# Designing a minibinder against an Enterococcus Knr4/Smi1-like protein

The binder covered a patch of strands, loops and a little helix on a Knr4/Smi1-like domain-containing protein from Enterococcus. This surface offered aromatic side chains, scattered charges and a stretch of small residues with accessible backbone.

Target sequence: MSSKIIWNFSKGTLTGQEISYAENTLGIKYPQDYIEVVSKYNGGFPEPDTFVINSREEMINNLINLKADINYNIFQIVEAVSDRLVSGIIPFGRDAGGNLICFDYRSSQNPTIVFWDHEIAGGGDLEEAITPICETFTDFLNMLHEASEE

The starting design, a 91-residue helical minibinder: PSEEMKKLIEEIRRLMEERKKVEDDSEEAKKISEEMVELFKELAAAYLKSDEDFDELIQLFMEAQQLFKDEEIADELKDLHFDFIRAKKRQ

Predicted structure:
């Protein structure tokens, strides 16, 4: 069973050169399943957008856009949190509260998916700020569901 | 963005700067928080009627939620943020 994601408010497509520029600047290679999505829906907002971590619902707002000339791009976001981000953690999505959904390259060139809590990191507990979510970008998208009604 | 939107954005940013200068749990902090929620409601409503790029609104929500993280108002701002995104998606 595959989830169908509707991508809203895309900033457009990305070229291979724009993706390579981000990779070279960040010192990583993006997984191919992410490239296939972000290259079509740069900065896109998924629908559905909700996932569960530690028994709490969280919402991803959007994929962080990779174009240097669009505001709130990956380079600006990484710079803004660089003092609180463990090496090898590369954001790709942001939630409503300024937390980040990230690729974790610390153990492999094939990254897993982790959550970065800005409040815990801001308190100085950089390793504690990171919580595993799942194995792949595709697994993350398959976790997305509609928010619970109460 | 319209002149109305620009004025609302400026006022929200002004209130965020004022909030940084006052003691937590003060009556002034509470007044700032209550005023800011009302301005966010107005700004979100304006953006819903507009085809304008809403990146600035999203950024303001995130900044305000981080500023008020230890207060009940942060939850209210988070709910407004979710409601805006969901409403915009339905358009």
């Amino acid at each position: 069973m595959s989830s169908k994601i509707i991508w809203n408010f895309s900033k457009g497509t990305l070229t291979g050169q724009e993706i390579s520029y981000a990779e070279n600047t960040l010192g990583i290679k993006y997984p191919q399943d992410y490239i296939e999505v972000v290259s079509k829906y740069n900065g896109g907002f998924p629908e559905p957008d909700t996932f569960v971590i530690n028994s709490r619902e969280e919402m991803i707002n959007n994929l962080i856009n990779l174009k240097a000339d669009i505001n709130y791009n990956i380079f600006q976001i990484v710079e803004a949190v660089s003092d609180r981000l463990v090496s090898g953690i590369i954001p790709f999505g942001r939630d409503a509260g300024g937390n980040l959904i990230c690729f974790d390259y610390r153990s492999s060139q094939n990254p897993t998916i982790v959550f970065w809590d800005h409040e815990i990191a801001g308190g100085g507990d950089l390793e504690e700020a990171i919580t595993p979510i799942c194995e792949t970008f595709t697994d993350f998208l398959n976790m997305l569901h509609e928010a619970s009604e109460e | 963005p319209s002149e109305e939107m620009k004025k609302l954005i400026e006022e929200i940013r002004r209130l965020m700067e004022e909030r940084k200068k006052v003691e937590d749990d003060s009556e002034e902090a509470k007044k700032i928080s209550e005023e800011m929620v009302e301005l966010f409601k107005e700004l979100a409503a304006a953006y819903l009627k507009s085809d304008e790029d809403f990146d600035e609104l999203i950024q303001l929500f995130m900044e305000a939620q981080q500023l008020f993280k230890d207060e009940e108002i942060a939850d209210e701002l988070k709910d407004l943020h979710f409601d805006f995104i969901r409403a915009k998606k339905r358009q």

Every structure and binding effect described here was predicted by computation, not measured. Each mutant was made from the best design so far and compared with it, and its substitutions were carried forward only if it did better.

## Q59G and M62R

Q59G with M62R was predicted to be damaging. In the binder's third helix, Gln59 had rested against target Tyr72, which glycine hardly reached. Met62 had packed against the target's Arg94 and Ala96, whereas arginine put a positive charge beside Arg94, probably adding repulsion to the loss of packing.

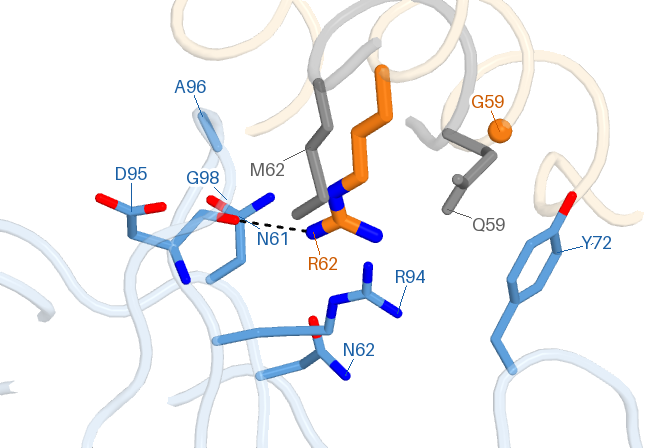
Q59G and M62R near target Tyr72, Arg94 and Ala96, with old side chains gray, new ones orange and target residues blue. Each close-up shows one of several predicted models, with close polar atoms joined by dashes; some don't hold up in repeat predictions, and the text doesn't count them.

## K88D and K89N

With K88D and K89N, the modelled interaction became much weaker, and no reliable pose emerged. These fourth-helix lysines had lain against target Phe9, and Lys89 had also formed a salt bridge with target Asp49. Shorter side chains without positive charge probably could not replace them.

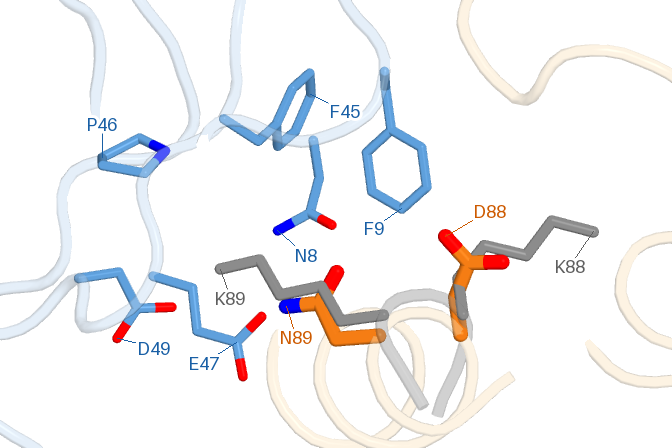
K88D and K89N laid onto the earlier pose, near target Phe9, Glu47 and Asp49.

## P1M and F40L

P1M and F40L together were predicted to be advantageous and were carried forward. Neither the binder's first residue nor position 40, in its second helix, touched the target steadily before or after. Elsewhere, binder Lys69 and Asp70 lost contact with target Glu119. That removed a like-charge pairing for Asp70, but the contacts did not clearly explain the gain.

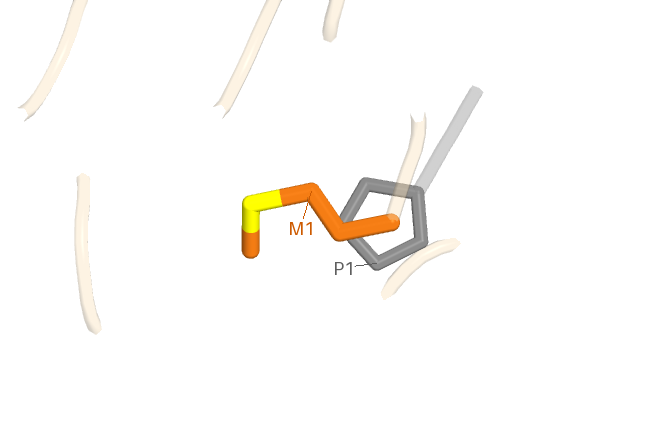
P1M, with no target residue close enough to draw.

## Q59L and H81I

Q59L with H81I greatly weakened the modelled interaction. Binder Gln59 had by now gained a hydrogen bond to target Arg94, while His81, in the fourth helix, bonded to target Asn61 and the Ala96 backbone. Leucine and isoleucine still packed against target Tyr72 and Ala96, respectively, but their nonpolar side chains could not supply those bonds.

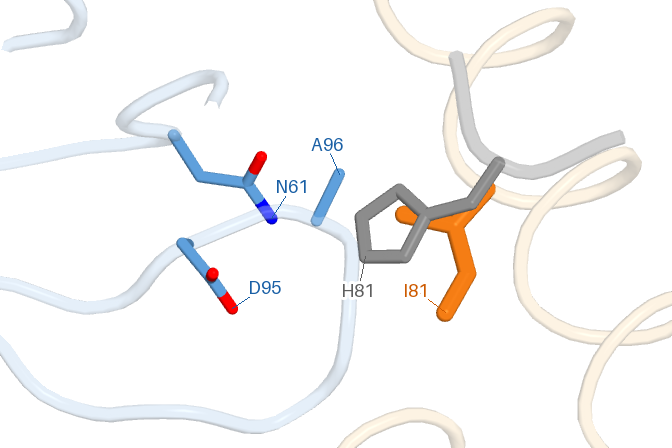
H81I beside target Asn61, Asp95 and Ala96.

## Q65T and Q66E

The prediction for Q65T with Q66E was a damaging effect. From the third helix, binder Gln65 had hydrogen-bonded to the backbone of target Ala96 and Gly98, and Gln66 had bonded to Gly98 and packed against target His118. The replacements only grazed this region, probably because threonine is short and glutamate lacks an amide donor.

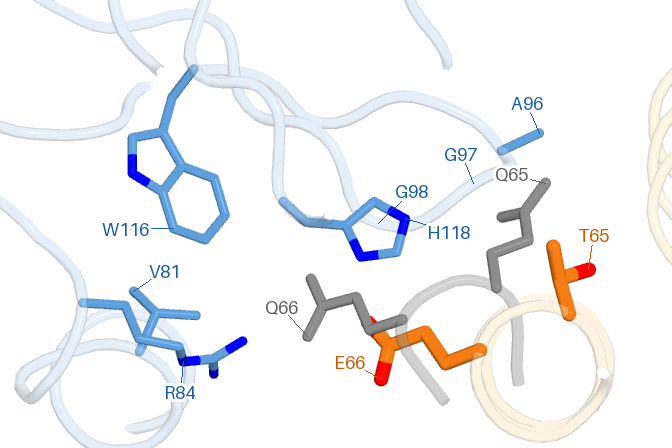
Q65T and Q66E near target Ala96, Gly97, Gly98 and His118.

## D55H and I85N

D55H and I85N made the modelled interaction far weaker, leaving no dependable pose. Binder Asp55, in the third helix, had formed a salt bridge with target Lys11, and Ile85, in the fourth, had covered target Phe45 and Met59. Losing the negative charge, putting an amide on a hydrophobic patch, or both could have been responsible.

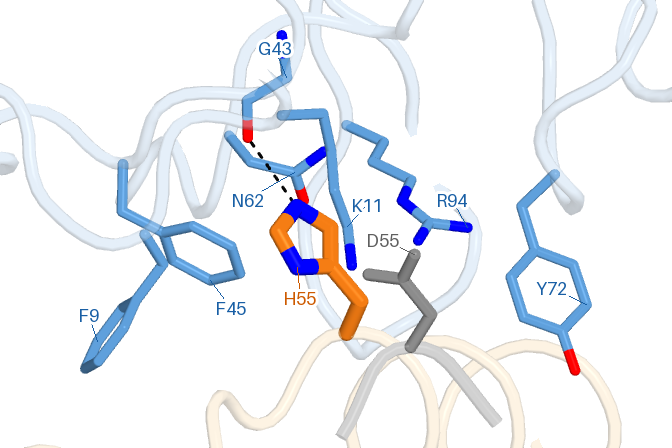
D55H near target Lys11, Phe45 and Tyr72.

## M16I and M36I

The modelled interaction grew stronger with M16I and M36I, and this pair was carried forward. Neither position, in the binder's first and second helices, made steady target contact with either side chain. Isoleucine may have altered packing within the binder, but the interface offered no explanation.

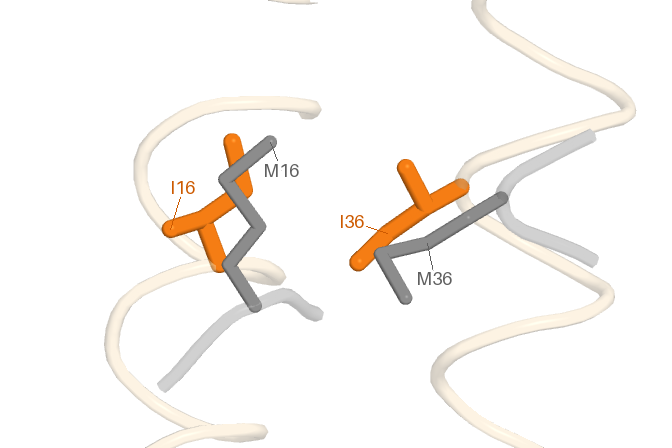
M16I and M36I, with no target residue close enough to draw.

## I58T and Q65L

I58T with Q65L was predicted to be severely damaging. Binder Ile58, in the third helix, had packed against target Arg94, which the smaller threonine scarcely met. Leu65 still touched target Gly97 but could not reproduce glutamine's bonds to the backbone. Binder Gln66 also lost its bond to target Gly98, and binder Arg13 its bond to target Tyr72.

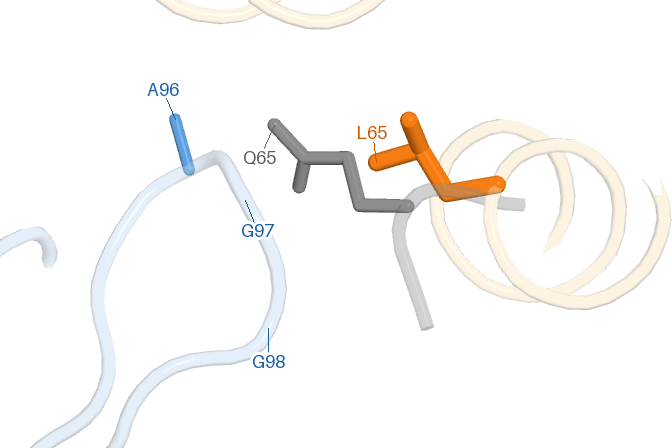
Q65L beside target Ala96, Gly97 and Gly98.

## E56A and K78M

For E56A with K78M, the modelled interaction weakened. Binder Glu56, in the third helix, had hydrogen-bonded to and packed against target Tyr72, which alanine only brushed. In the fourth helix, Met78 rested on target Ala96 but lacked the charge for lysine's salt bridge to target Glu58. Binder Gln65 lost its bonds to the target backbone too.

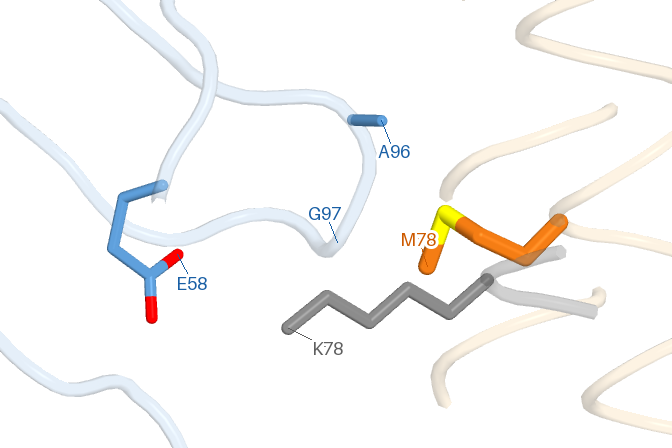
K78M near target Glu58, Ala96 and Gly97.

## Q65N and H81G

Combining Q65N and H81G was damaging in the prediction. Binder Asn65 kept the bond to the backbone of target Ala96 but missed Gly98, suggesting that the amide suited the site but fell short. Gly81, with no side chain, gave up histidine's hydrogen bonds and most of its packing.

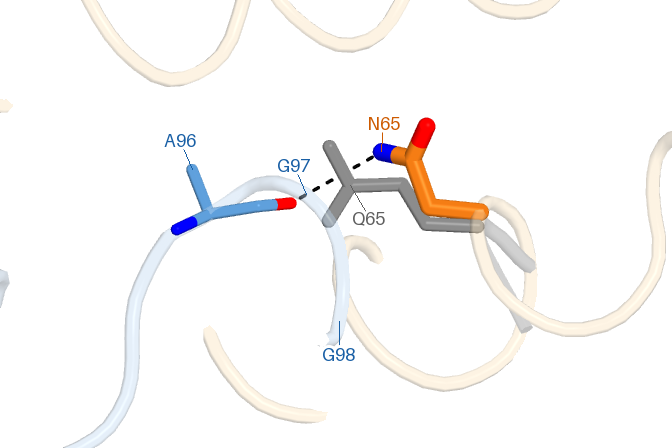
Q65N beside target Ala96, Gly97 and Gly98.

## I58D and K78E

I58D and K78E left the modelled interaction much weaker. Binder Asp58 traded packing against target Arg94 for a salt bridge, while the charge reversal at binder position 78 removed the bridge to target Glu58. Binder Asp55 and Glu56 also lost contact with target Tyr72. The new salt bridge apparently could not offset these losses.

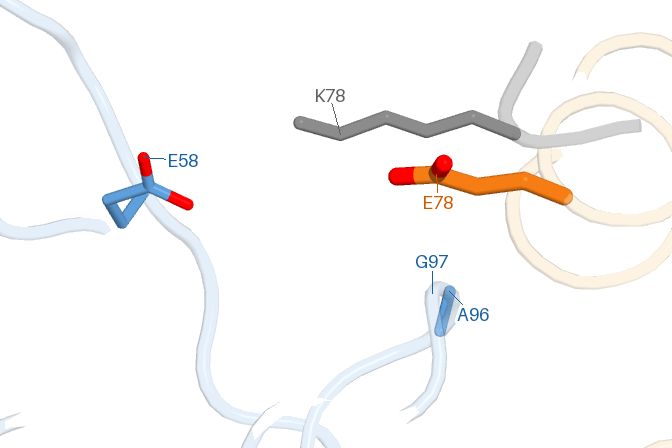
K78E near target Glu58, Ala96 and Gly97.

## D55E and Q59I

A heavily damaging effect was predicted for D55E with Q59I. Binder Glu55 preserved the salt bridge to target Lys11 but no longer packed against target Tyr72. Binder Ile59 touched that tyrosine but could not hydrogen-bond to target Arg94. The binder's Arg13 and Glu56 lost their bonds to Tyr72 as well, suggesting a disturbed polar network around the ring.

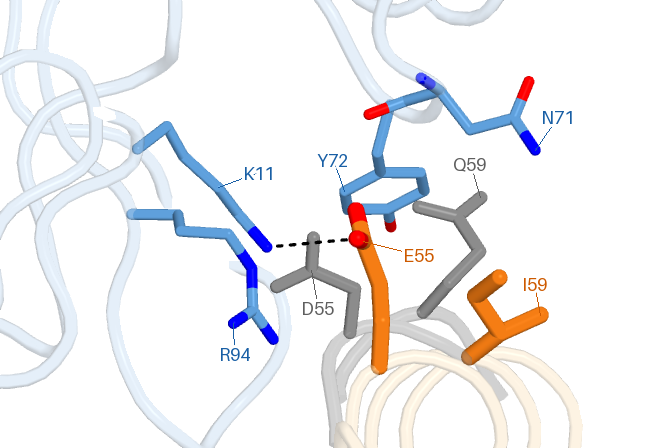
D55E and Q59I near target Lys11, Tyr72 and Arg94.

## Q65E and H81L

Under Q65E and H81L, the modelled interaction weakened sharply. Binder Glu65 gained a hydrogen bond to target His118, but lost the backbone bonds and brought its negative charge near target Glu119. Binder Leu81, like isoleucine before it, packed against target Ala96 without bonding to target Asn61.

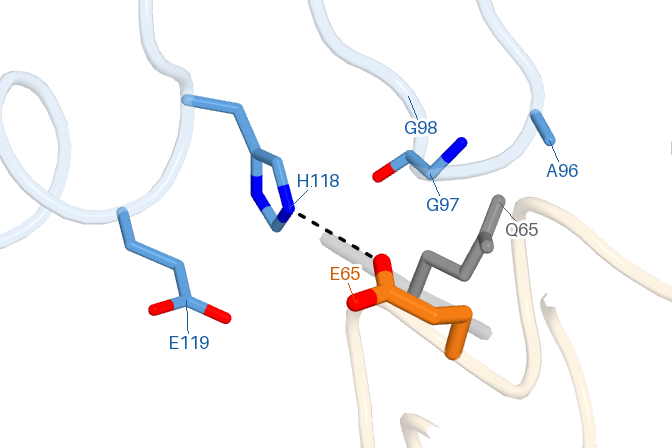
Q65E near target Gly97, Gly98, His118 and Glu119.

## F54K and Q59M

F54K with Q59M was predicted to be highly damaging, and the binder found no convincing pose. Its loop residue Phe54 had nestled against target Phe9 and Phe45, an aromatic patch probably ill suited to lysine. Methionine at binder position 59 also lacked the amide that had bonded to target Arg94.

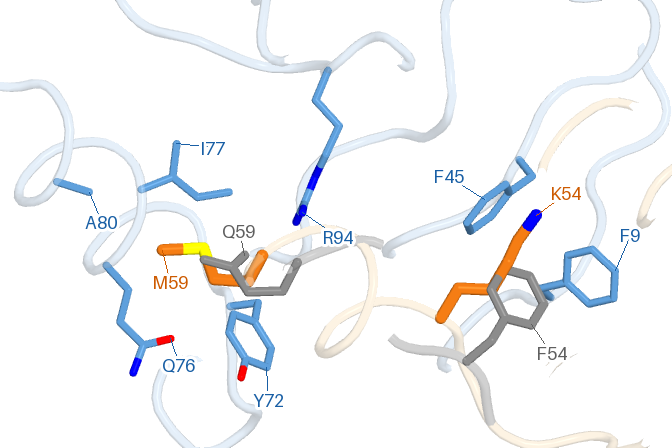
F54K and Q59M near target Phe9, Phe45, Tyr72 and Arg94.

## E71K and H81R

E71K with H81R was predicted to be advantageous, and both fourth-helix substitutions were kept. Binder position 71 made no steady target contact before or after. Arg81 lost histidine's bond to the backbone of target Ala96 but still packed there and, unlike isoleucine, glycine or leucine, hydrogen-bonded to target Asn61.

The pose shifted. Binder Ile58 moved from target Arg94 to Phe45, which binder Phe54 left, and binder Gln66 gained a bond to the backbone of target Gly97. The improvement could not be assigned to either substitution alone.

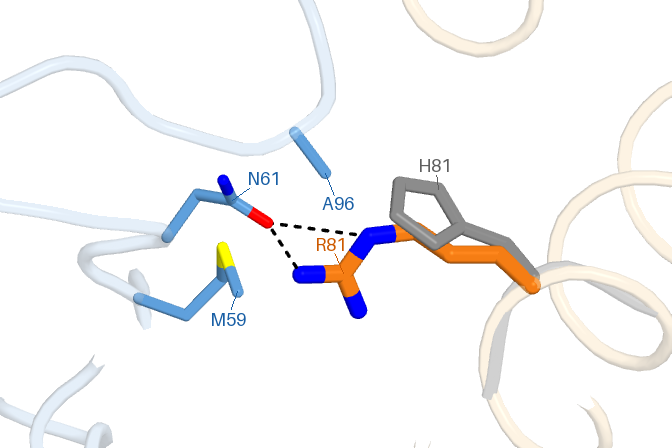
H81R near target Met59, Asn61 and Ala96, with the old binder laid onto the new pose.

## The final design

The best design overall carried P1M, M16I, M36I, F40L, E71K and H81R. Its modelled interaction was much stronger than that of the starting design, and its interface was predicted with confidence.

Final sequence: MSEEMKKLIEEIRRLIEERKKVEDDSEEAKKISEEIVELLKELAAAYLKSDEDFDELIQLFMEAQQLFKDKEIADELKDLRFDFIRAKKRQ

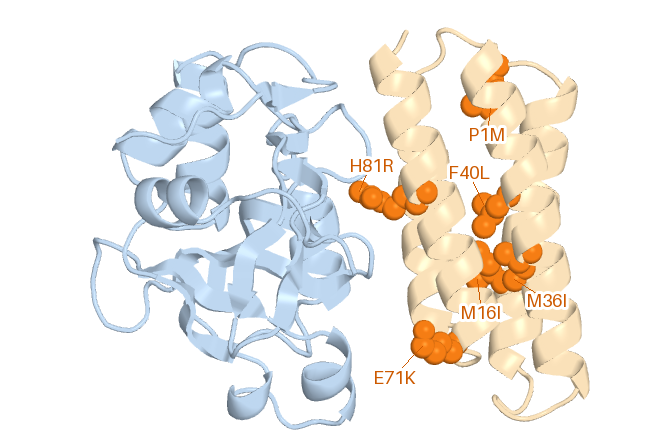
The final complex, with the target pale blue, the binder pale orange and side chains that differ from the start as orange spheres.

## What this target wants from a binder

Because substitutions came in pairs, preferences at single positions remained inferences. The predictions favored hydrophobic side chains at binder positions 54, 58 and 85 over target Phe9 and Phe45, and uncharged Met62 beside target Arg94 and Ala96. They favored long lysines at binder positions 88 and 89, lying against Phe9 with Lys89 reaching a target acid, and Asp55 opposite target Lys11.

Polar contacts appeared to matter too. The favored binder residues were Glu56 and Gln59 around target Tyr72 and Arg94, Gln65 and Gln66 along the target's Ala96 to Gly98 stretch, and a hydrogen-bonding side chain at position 81 for target Asn61.

The predictions disfavored shortening these side chains, replacing the polar ones with hydrophobic ones, putting polar groups on the phenylalanine patch, and placing like charges beside target Arg94 or Glu119.